Side-chain replacements in a nanobody against 50S ribosomal protein L29

The target was 50S ribosomal protein L29, with the sequence: MQIKTNELIEILKNSRTHSLERIKALEINLFKYKQLNTKPPQQLTERIAKHKKKIKTIITLEDELKQSNQENWKF

The starting nanobody, numbered sequentially and not by an antibody scheme, was: QLQLVESGGGLVQAGGSMRLSCAASGSIEYSLMVWHRQAPGKQRELVAAIIVDAQMYDDSVKGRFTISRDNTKNTVYLQMNSLKVEDTAVYYCIREDVAEPDLSYWGQGTQVTVSS

All structures and binding outcomes described here are computational predictions, and none was measured.

The first variant changed nanobody Val34 to Thr and Ala54 to Val, and was predicted to impair binding. In the starting design, Val34 in CDR1 lay against target Phe75, and Ala54 in CDR2 against target Ile11. The variant could not be placed reliably on the target. Either added polarity beside an aromatic ring or added bulk beside a helix may have been responsible. The starting design remained the current lead.

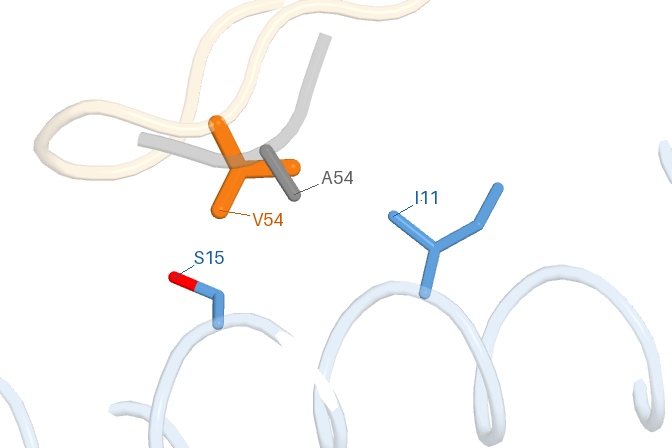
Ala54 to Val is shown with target Ile11 and Ser15, with the old side chain in gray, the new one in orange and target residues in blue. Here and below, any dashes link polar atoms that lie close in one sampled model; a bond that most other predictions lack is treated as absent in the text.

Replacement of Asp97 with Ile in CDR3 was computed to be favorable. Both side chains only grazed target Trp73, and nanobody Ile94 lost its contact with target Phe75, so the contacts did not explain the gain. Removing a negative charge or altering the conformational preferences of the loop may have helped. This variant became the current lead.

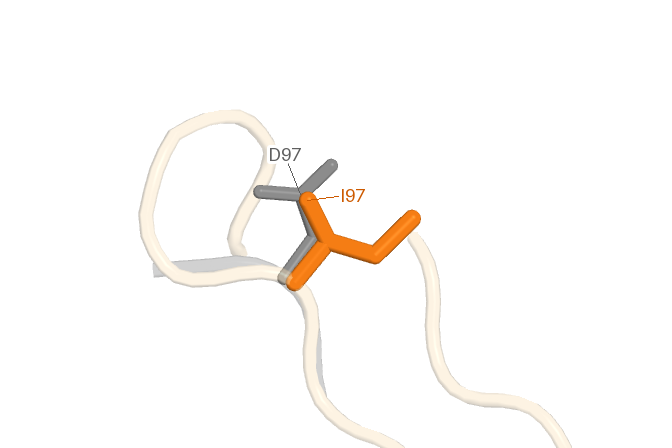
Asp97 to Ile is shown, with no target residue close enough to be drawn.

Changing Val98 to Ile left predicted affinity about the same. Valine rested on Leu61 and Leu65 of a target helix. Isoleucine, larger by one methylene group, kept those partners and also reached target Glu64 and Trp73, while nanobody Ile94 regained target Phe75. The site appeared to have room for the extra carbon, but the wider contact brought no clear benefit, and the current lead kept valine.

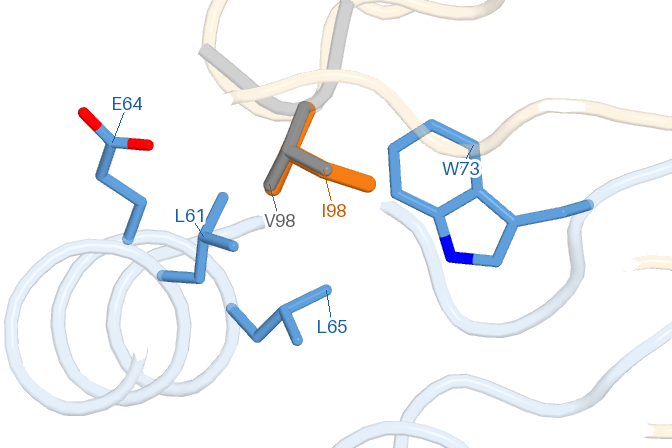
Val98 to Ile is shown among target Leu61, Glu64, Leu65 and Trp73.

At the same position, Val98 to Trp was predicted to be very harmful. Where valine had fitted against target Leu61 and Leu65, the tryptophan variant gave no dependable model of the complex. The rigid indole ring was probably too large for this site, although it matched the hydrophobic character of the leucines.

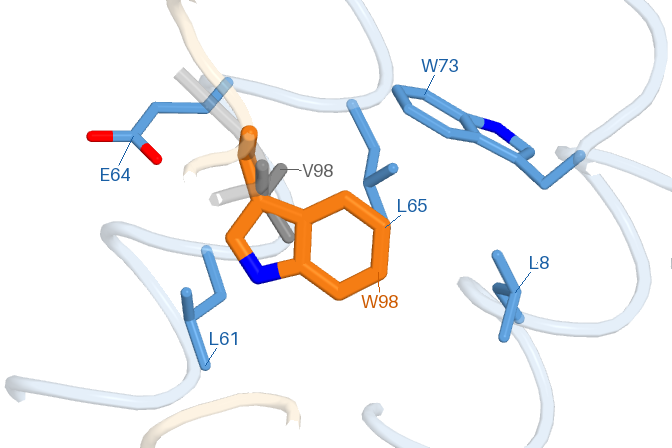
Val98 to Trp is shown with target Leu8, Leu61, Glu64, Leu65 and Trp73.

When Asp53 to Gln was combined with Glu96 to Ile, predicted affinity fell sharply. Asp53 in CDR2 had formed a hydrogen bond to target Ser15 and a salt bridge with target Lys54, whereas the neutral glutamine held no persistent contact. In CDR3, Ile96 still touched target Phe75 but lacked the contact that glutamate had made with target Trp73. Nanobody Glu29 also lost a hydrogen bond to target Thr57. Loss of the aspartate's polar interactions was a plausible cause, though the two replacements were not separated.

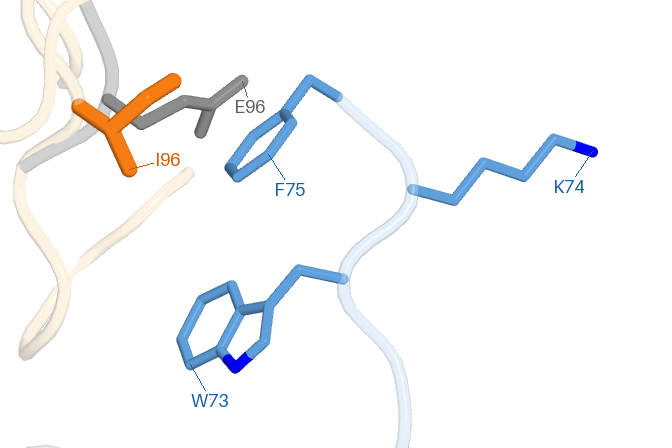
Glu96 to Ile is shown beside target Trp73, Lys74 and Phe75.

The variant carrying Val98 to Phe was computed to be unfavorable. The ring retained valine's contacts with target Leu61 and Leu65 and added target Leu8 and Trp73. However, CDR1 gave up contacts of its own: Glu29 with target Thr57, Tyr30 with target Leu61, and Leu32 with target Leu8. Taken with the isoleucine and tryptophan variants, this suggested that position 98 accepted a modest aliphatic group, while an aromatic ring crowded the neighboring loop.

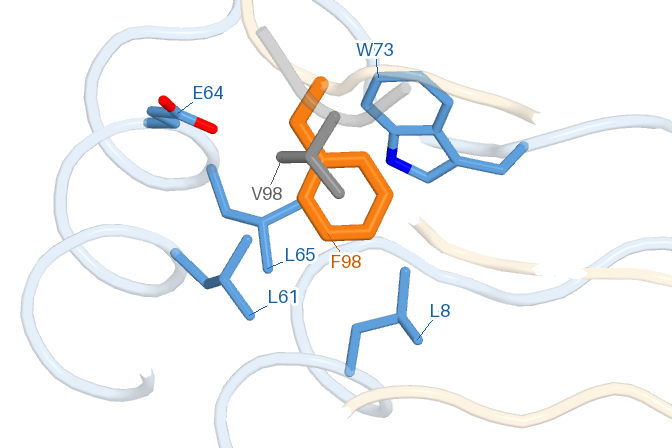
Val98 to Phe is shown among target Leu8, Leu61, Glu64, Leu65 and Trp73.

Together, Tyr30 to Phe and Pro101 to Tyr were predicted to impair binding. Phenylalanine covered target Thr57, Thr60 and Leu61 just as tyrosine had. Pro101 had lain against target Gln70 and Trp73, but Tyr101 kept only the former. The contacts therefore cast more suspicion on the loss of proline, whose ring can also restrain a loop, but neither replacement was examined alone.

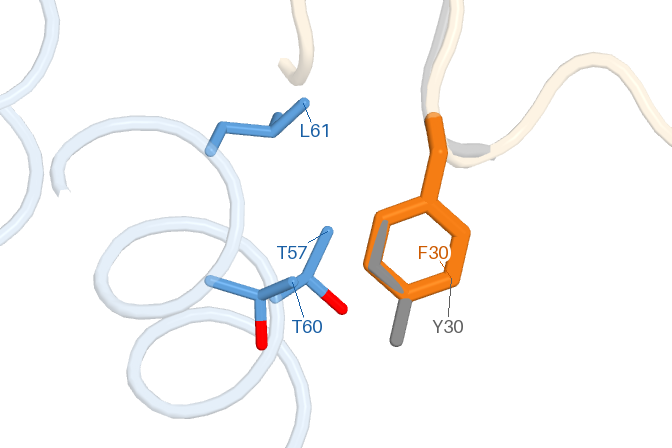
Tyr30 to Phe is shown against target Thr57, Thr60 and Leu61.

With Ile51 to Val in CDR2, predicted affinity fell. Isoleucine spanned target Leu12 and Leu61, two helical residues far apart in sequence, whereas valine reached only Leu12. Even this conservative replacement seemed to leave the side chain too short to bridge the hydrophobic surface, and Ile51 was retained.

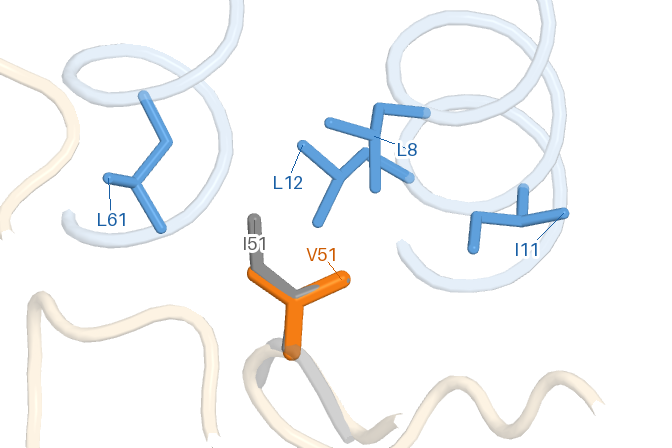
Ile51 to Val is shown with target Leu8, Ile11, Leu12 and Leu61.

Met56 to Ile, also in CDR2, was predicted to be harmless but offered no clear gain. Methionine lay across target Ile3, Leu8 and Ile11, and the shorter, branched isoleucine kept Ile3 and Ile11. This nonpolar patch apparently accepted either shape, even without the contact to Leu8. Methionine stayed in the current lead.

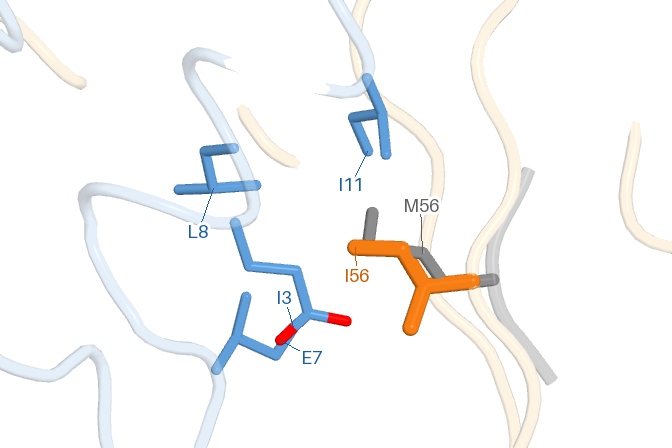
Met56 to Ile is shown beside target Ile3, Glu7, Leu8 and Ile11.

The replacement Ala99 to His in CDR3 was computed to be unfavorable. Both residues made only glancing contact with target Glu64, and nanobody Glu29 gained a salt bridge with target Lys53. Histidine thus added bulk without finding a firm partner, but the contacts gave no clear reason for the decline.

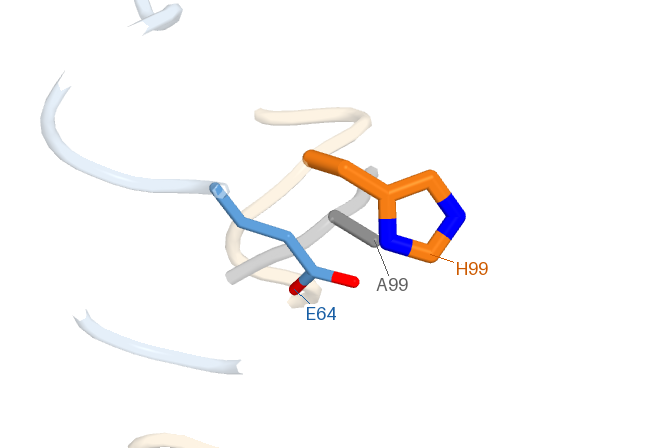
Ala99 to His is shown near target Glu64.

Predicted affinity was essentially unchanged by Tyr30 to Arg. The tyrosine ring had rested on target Thr57, Thr60 and Leu61, which arginine merely brushed, while nanobody Val98 gained contact with target Glu64. Either the aromatic packing contributed little or adjustments elsewhere made up for it. The current lead kept Tyr30.

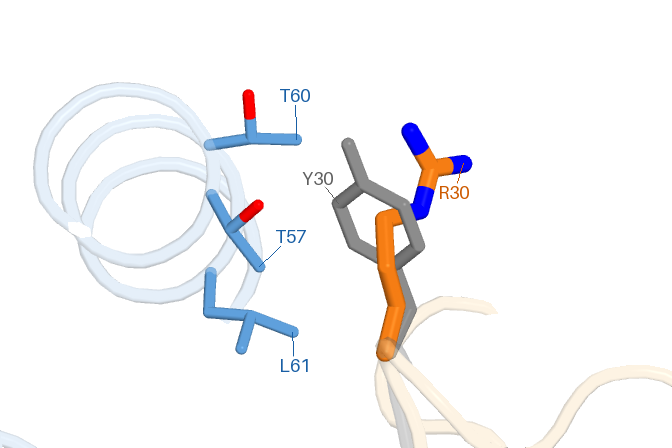
Tyr30 to Arg is shown with target Thr57, Thr60 and Leu61.

A variant pairing Ile97 to Arg with Glu100 to Leu was predicted to impair binding severely. Position 97 only skimmed target Trp73 before and after, and position 100 had no lasting partner in either form. The losses appeared elsewhere, as nanobody Glu29, Val52 and Pro101 parted from target Thr57, Leu12 and Gln70, respectively. An indirect effect on the shape of CDR3 or the seating of the nanobody seemed likely, but could not be assigned to either replacement.

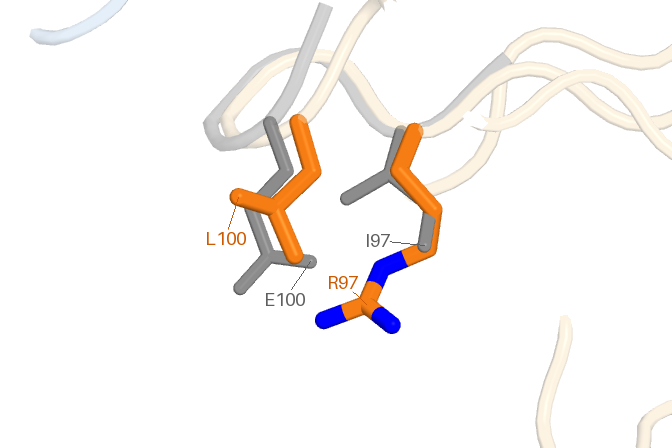
Ile97 to Arg and Glu100 to Leu are shown, with no target residue near enough to be drawn.

Ala54 to Tyr was predicted to be harmful. Alanine touched only target Ile11, whereas tyrosine extended to target Ile3 and Leu8 as well. Meanwhile, nanobody Glu29 and Tyr30 traded contacts with target Thr57, Thr60 and Leu61 for others with target Lys53 and Lys54. The large ring may have shifted the nanobody on the helices, so that more local packing came at the expense of the overall fit.

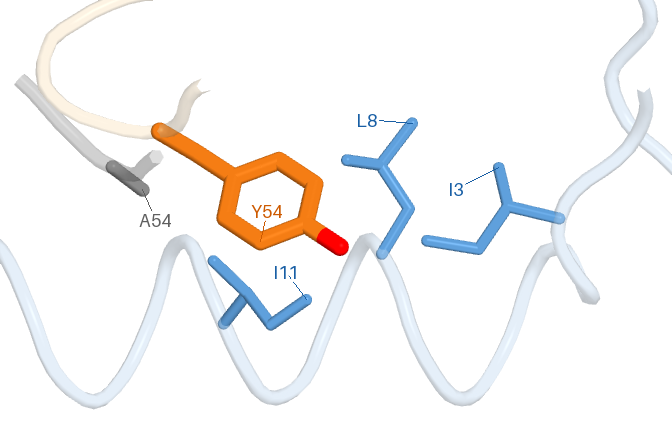
Ala54 to Tyr is shown against target Ile3, Leu8 and Ile11.

The charge reversal Asp53 to Lys was computed to be strongly unfavorable. Aspartate had engaged target Ser15 and Lys54, and with lysine in its place no trustworthy bound arrangement emerged. A positive side chain would be expected to repel target Lys54 as well as forfeit the salt bridge. Because this replacement was made alone, it gave direct support to the importance of position 53.

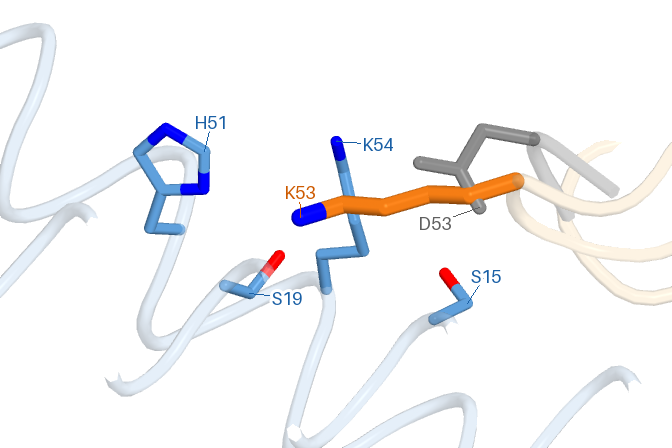
Asp53 to Lys is shown with the variant laid onto the earlier design's pose, near target Ser15, Ser19, His51 and Lys54.

When Val98 to Ile was made together with Ala99 to Lys, predicted affinity rose. Ile98 again added target Glu64 and Trp73 to valine's contacts, and nanobody Ile94 returned to target Phe75. Lys99 lay against target Glu64, which alanine had scarcely reached, bringing a positive charge to an acidic residue. Since Ile98 alone had been neutral, the gain probably came from lysine, by itself or in concert with isoleucine. Histidine, shorter and mostly uncharged, would not have offered the same attraction. Both replacements joined Ile97 in the current lead.

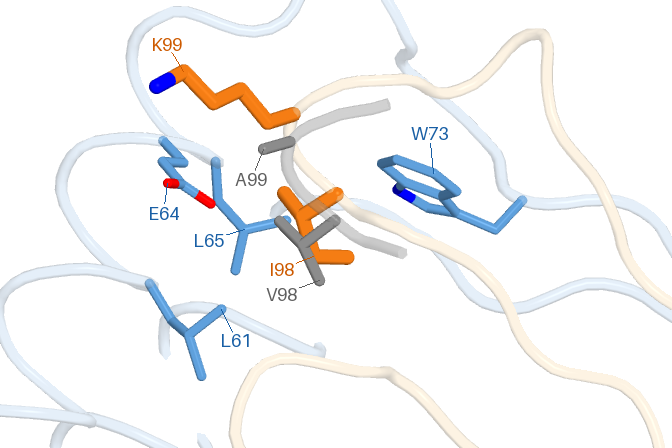
Val98 to Ile and Ala99 to Lys are shown with target Leu61, Glu64, Leu65 and Trp73.

On this background, Glu96 to Lys was predicted to improve binding. Glutamate here touched only target Phe75. Lysine lay along both target Trp73 and Phe75 and formed a hydrogen bond to the backbone of target Lys74. Its methylene chain probably suited the aromatic rings, while its amino group could donate a hydrogen bond as a carboxylate could not. Elsewhere, nanobody Leu46 gained target Phe75, Met56 exchanged target Leu8 for Met1 and Glu7, and nanobody Ile98 left target Leu61. Lys96 was carried into the current lead.

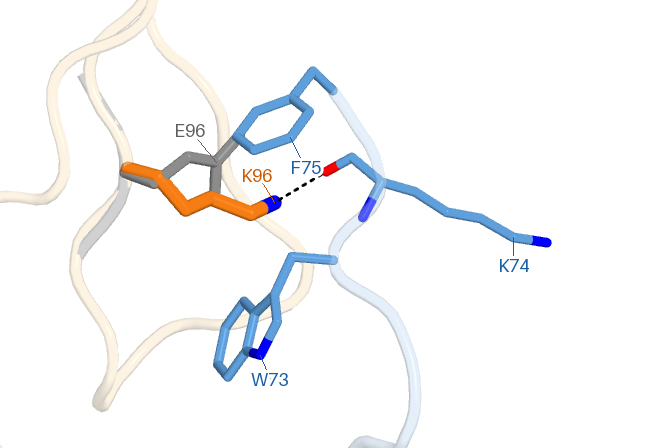
Glu96 to Lys is shown beside target Trp73, Lys74 and Phe75.

Combining Ile51 to Val with Lys96 to Arg was computed to be unfavorable. Arginine reproduced the packing and backbone hydrogen bond of lysine. Val51 kept target Leu12 and picked up Ile11 but again fell short of Leu61, and nanobody Met56 and Asp58 lost contact with target Met1. Valine had already been unfavorable alone and could account for the result, leaving the effect of arginine uncertain. Neither replacement was kept.

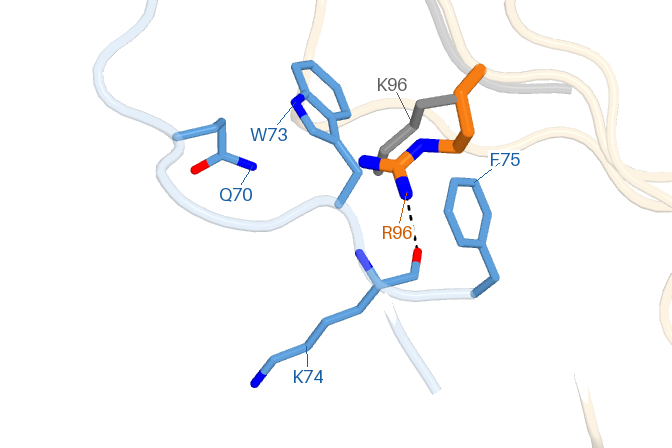
Lys96 to Arg is shown with target Gln70, Trp73, Lys74 and Phe75.

With Leu32 to Tyr and Asp53 to Glu, predicted affinity fell steeply. Leu32 had touched both target Leu8 and Phe75, but tyrosine retained only Phe75. Glu53 preserved the salt bridge with target Lys54 but lost the hydrogen bond to target Ser15, and neighboring nanobody Ala54 came away from target Ile11. Keeping the charge pair was therefore not sufficient in this variant. The longer acid, the bulkier ring or both may have disturbed the fit.

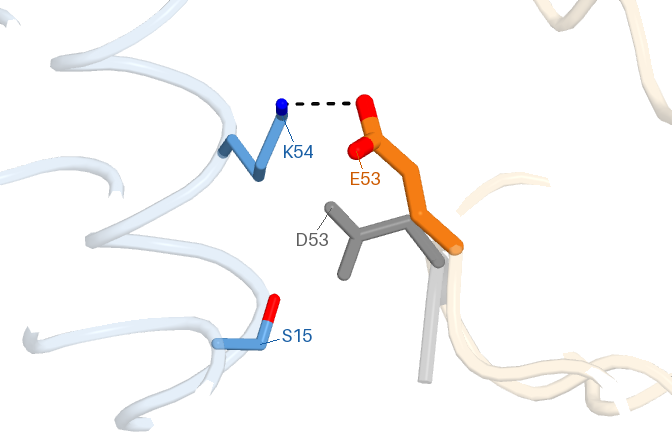
Asp53 to Glu is shown beside target Ser15 and Lys54.

The pair Ile97 to Arg and Ser104 to Asp was predicted to be highly harmful. Ile97 had no stable target contact in the current lead, and arginine only brushed target Trp73. Ser104 had grazed target Lys74 and Phe75, whereas aspartate held neither. Contacts shifted elsewhere, with nanobody Tyr30 losing target Thr60 and Leu61 and nanobody Leu32 losing target Leu8, which suggested an indirect effect. Both variants containing Arg97 fared very poorly, but each carried a second replacement, so arginine remained only a suspect.

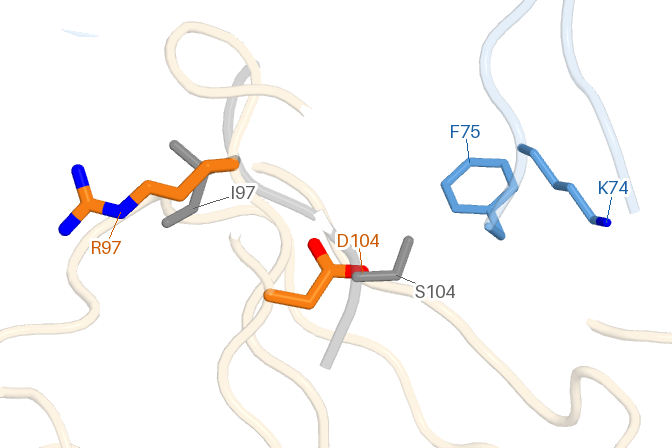
Ser104 to Asp and Ile97 to Arg are shown with target Lys74 and Phe75.

The best design of the series carried Glu96 to Lys, Asp97 to Ile, Val98 to Ile and Ala99 to Lys, all in CDR3. It was predicted to bind far better than the starting nanobody, and its interface was modelled with confidence.

Its sequence was: QLQLVESGGGLVQAGGSMRLSCAASGSIEYSLMVWHRQAPGKQRELVAAIIVDAQMYDDSVKGRFTISRDNTKNTVYLQMNSLKVEDTAVYYCIRKIIKEPDLSYWGQGTQVTVSS

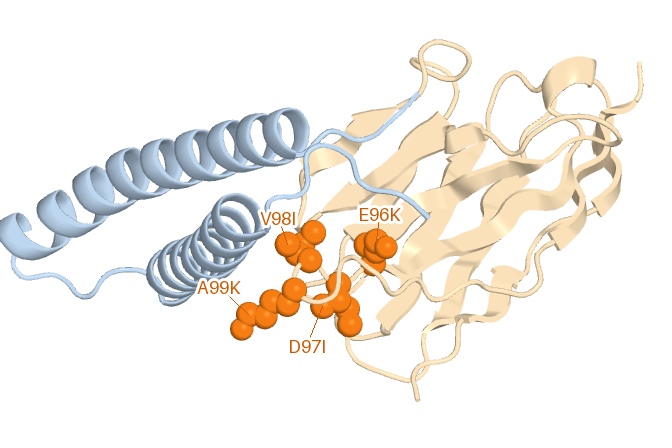
The whole final complex is shown with the target in pale blue, the nanobody in pale orange and the side chains that differ from the start as orange spheres.

For this target, the predictions favored a largely hydrophobic binding surface of closely matched side chains. Nanobody Leu32, Ile51, Val52, Ala54, Met56 and Ile98 covered the nonpolar faces of the target helices, while nanobody Leu32, Val34, Leu46, Ile94 and Trp106 gathered around target Phe75. Position 51 did best with the reach of isoleucine, position 54 with a small residue, and position 98 with valine or isoleucine. Positions 30 and 56 were more permissive, accepting arginine and isoleucine, respectively.

Around this surface, the predictions favored well-placed polar groups: Asp53 facing target Ser15 and Lys54, Lys99 in a salt bridge with target Glu64, and Lys96 lying along target Trp73 and Phe75 while bonding to the backbone between them. They also preferred isoleucine to aspartate at position 97, despite its lack of firm contact. They argued against aromatic rings at positions 54 and 98, a shorter side chain at 51, histidine at 99 and a positive charge at 53. Less certainly, because the evidence came only from paired replacements, they discouraged arginine at 97 and changes to Leu32, Val34 or Pro101.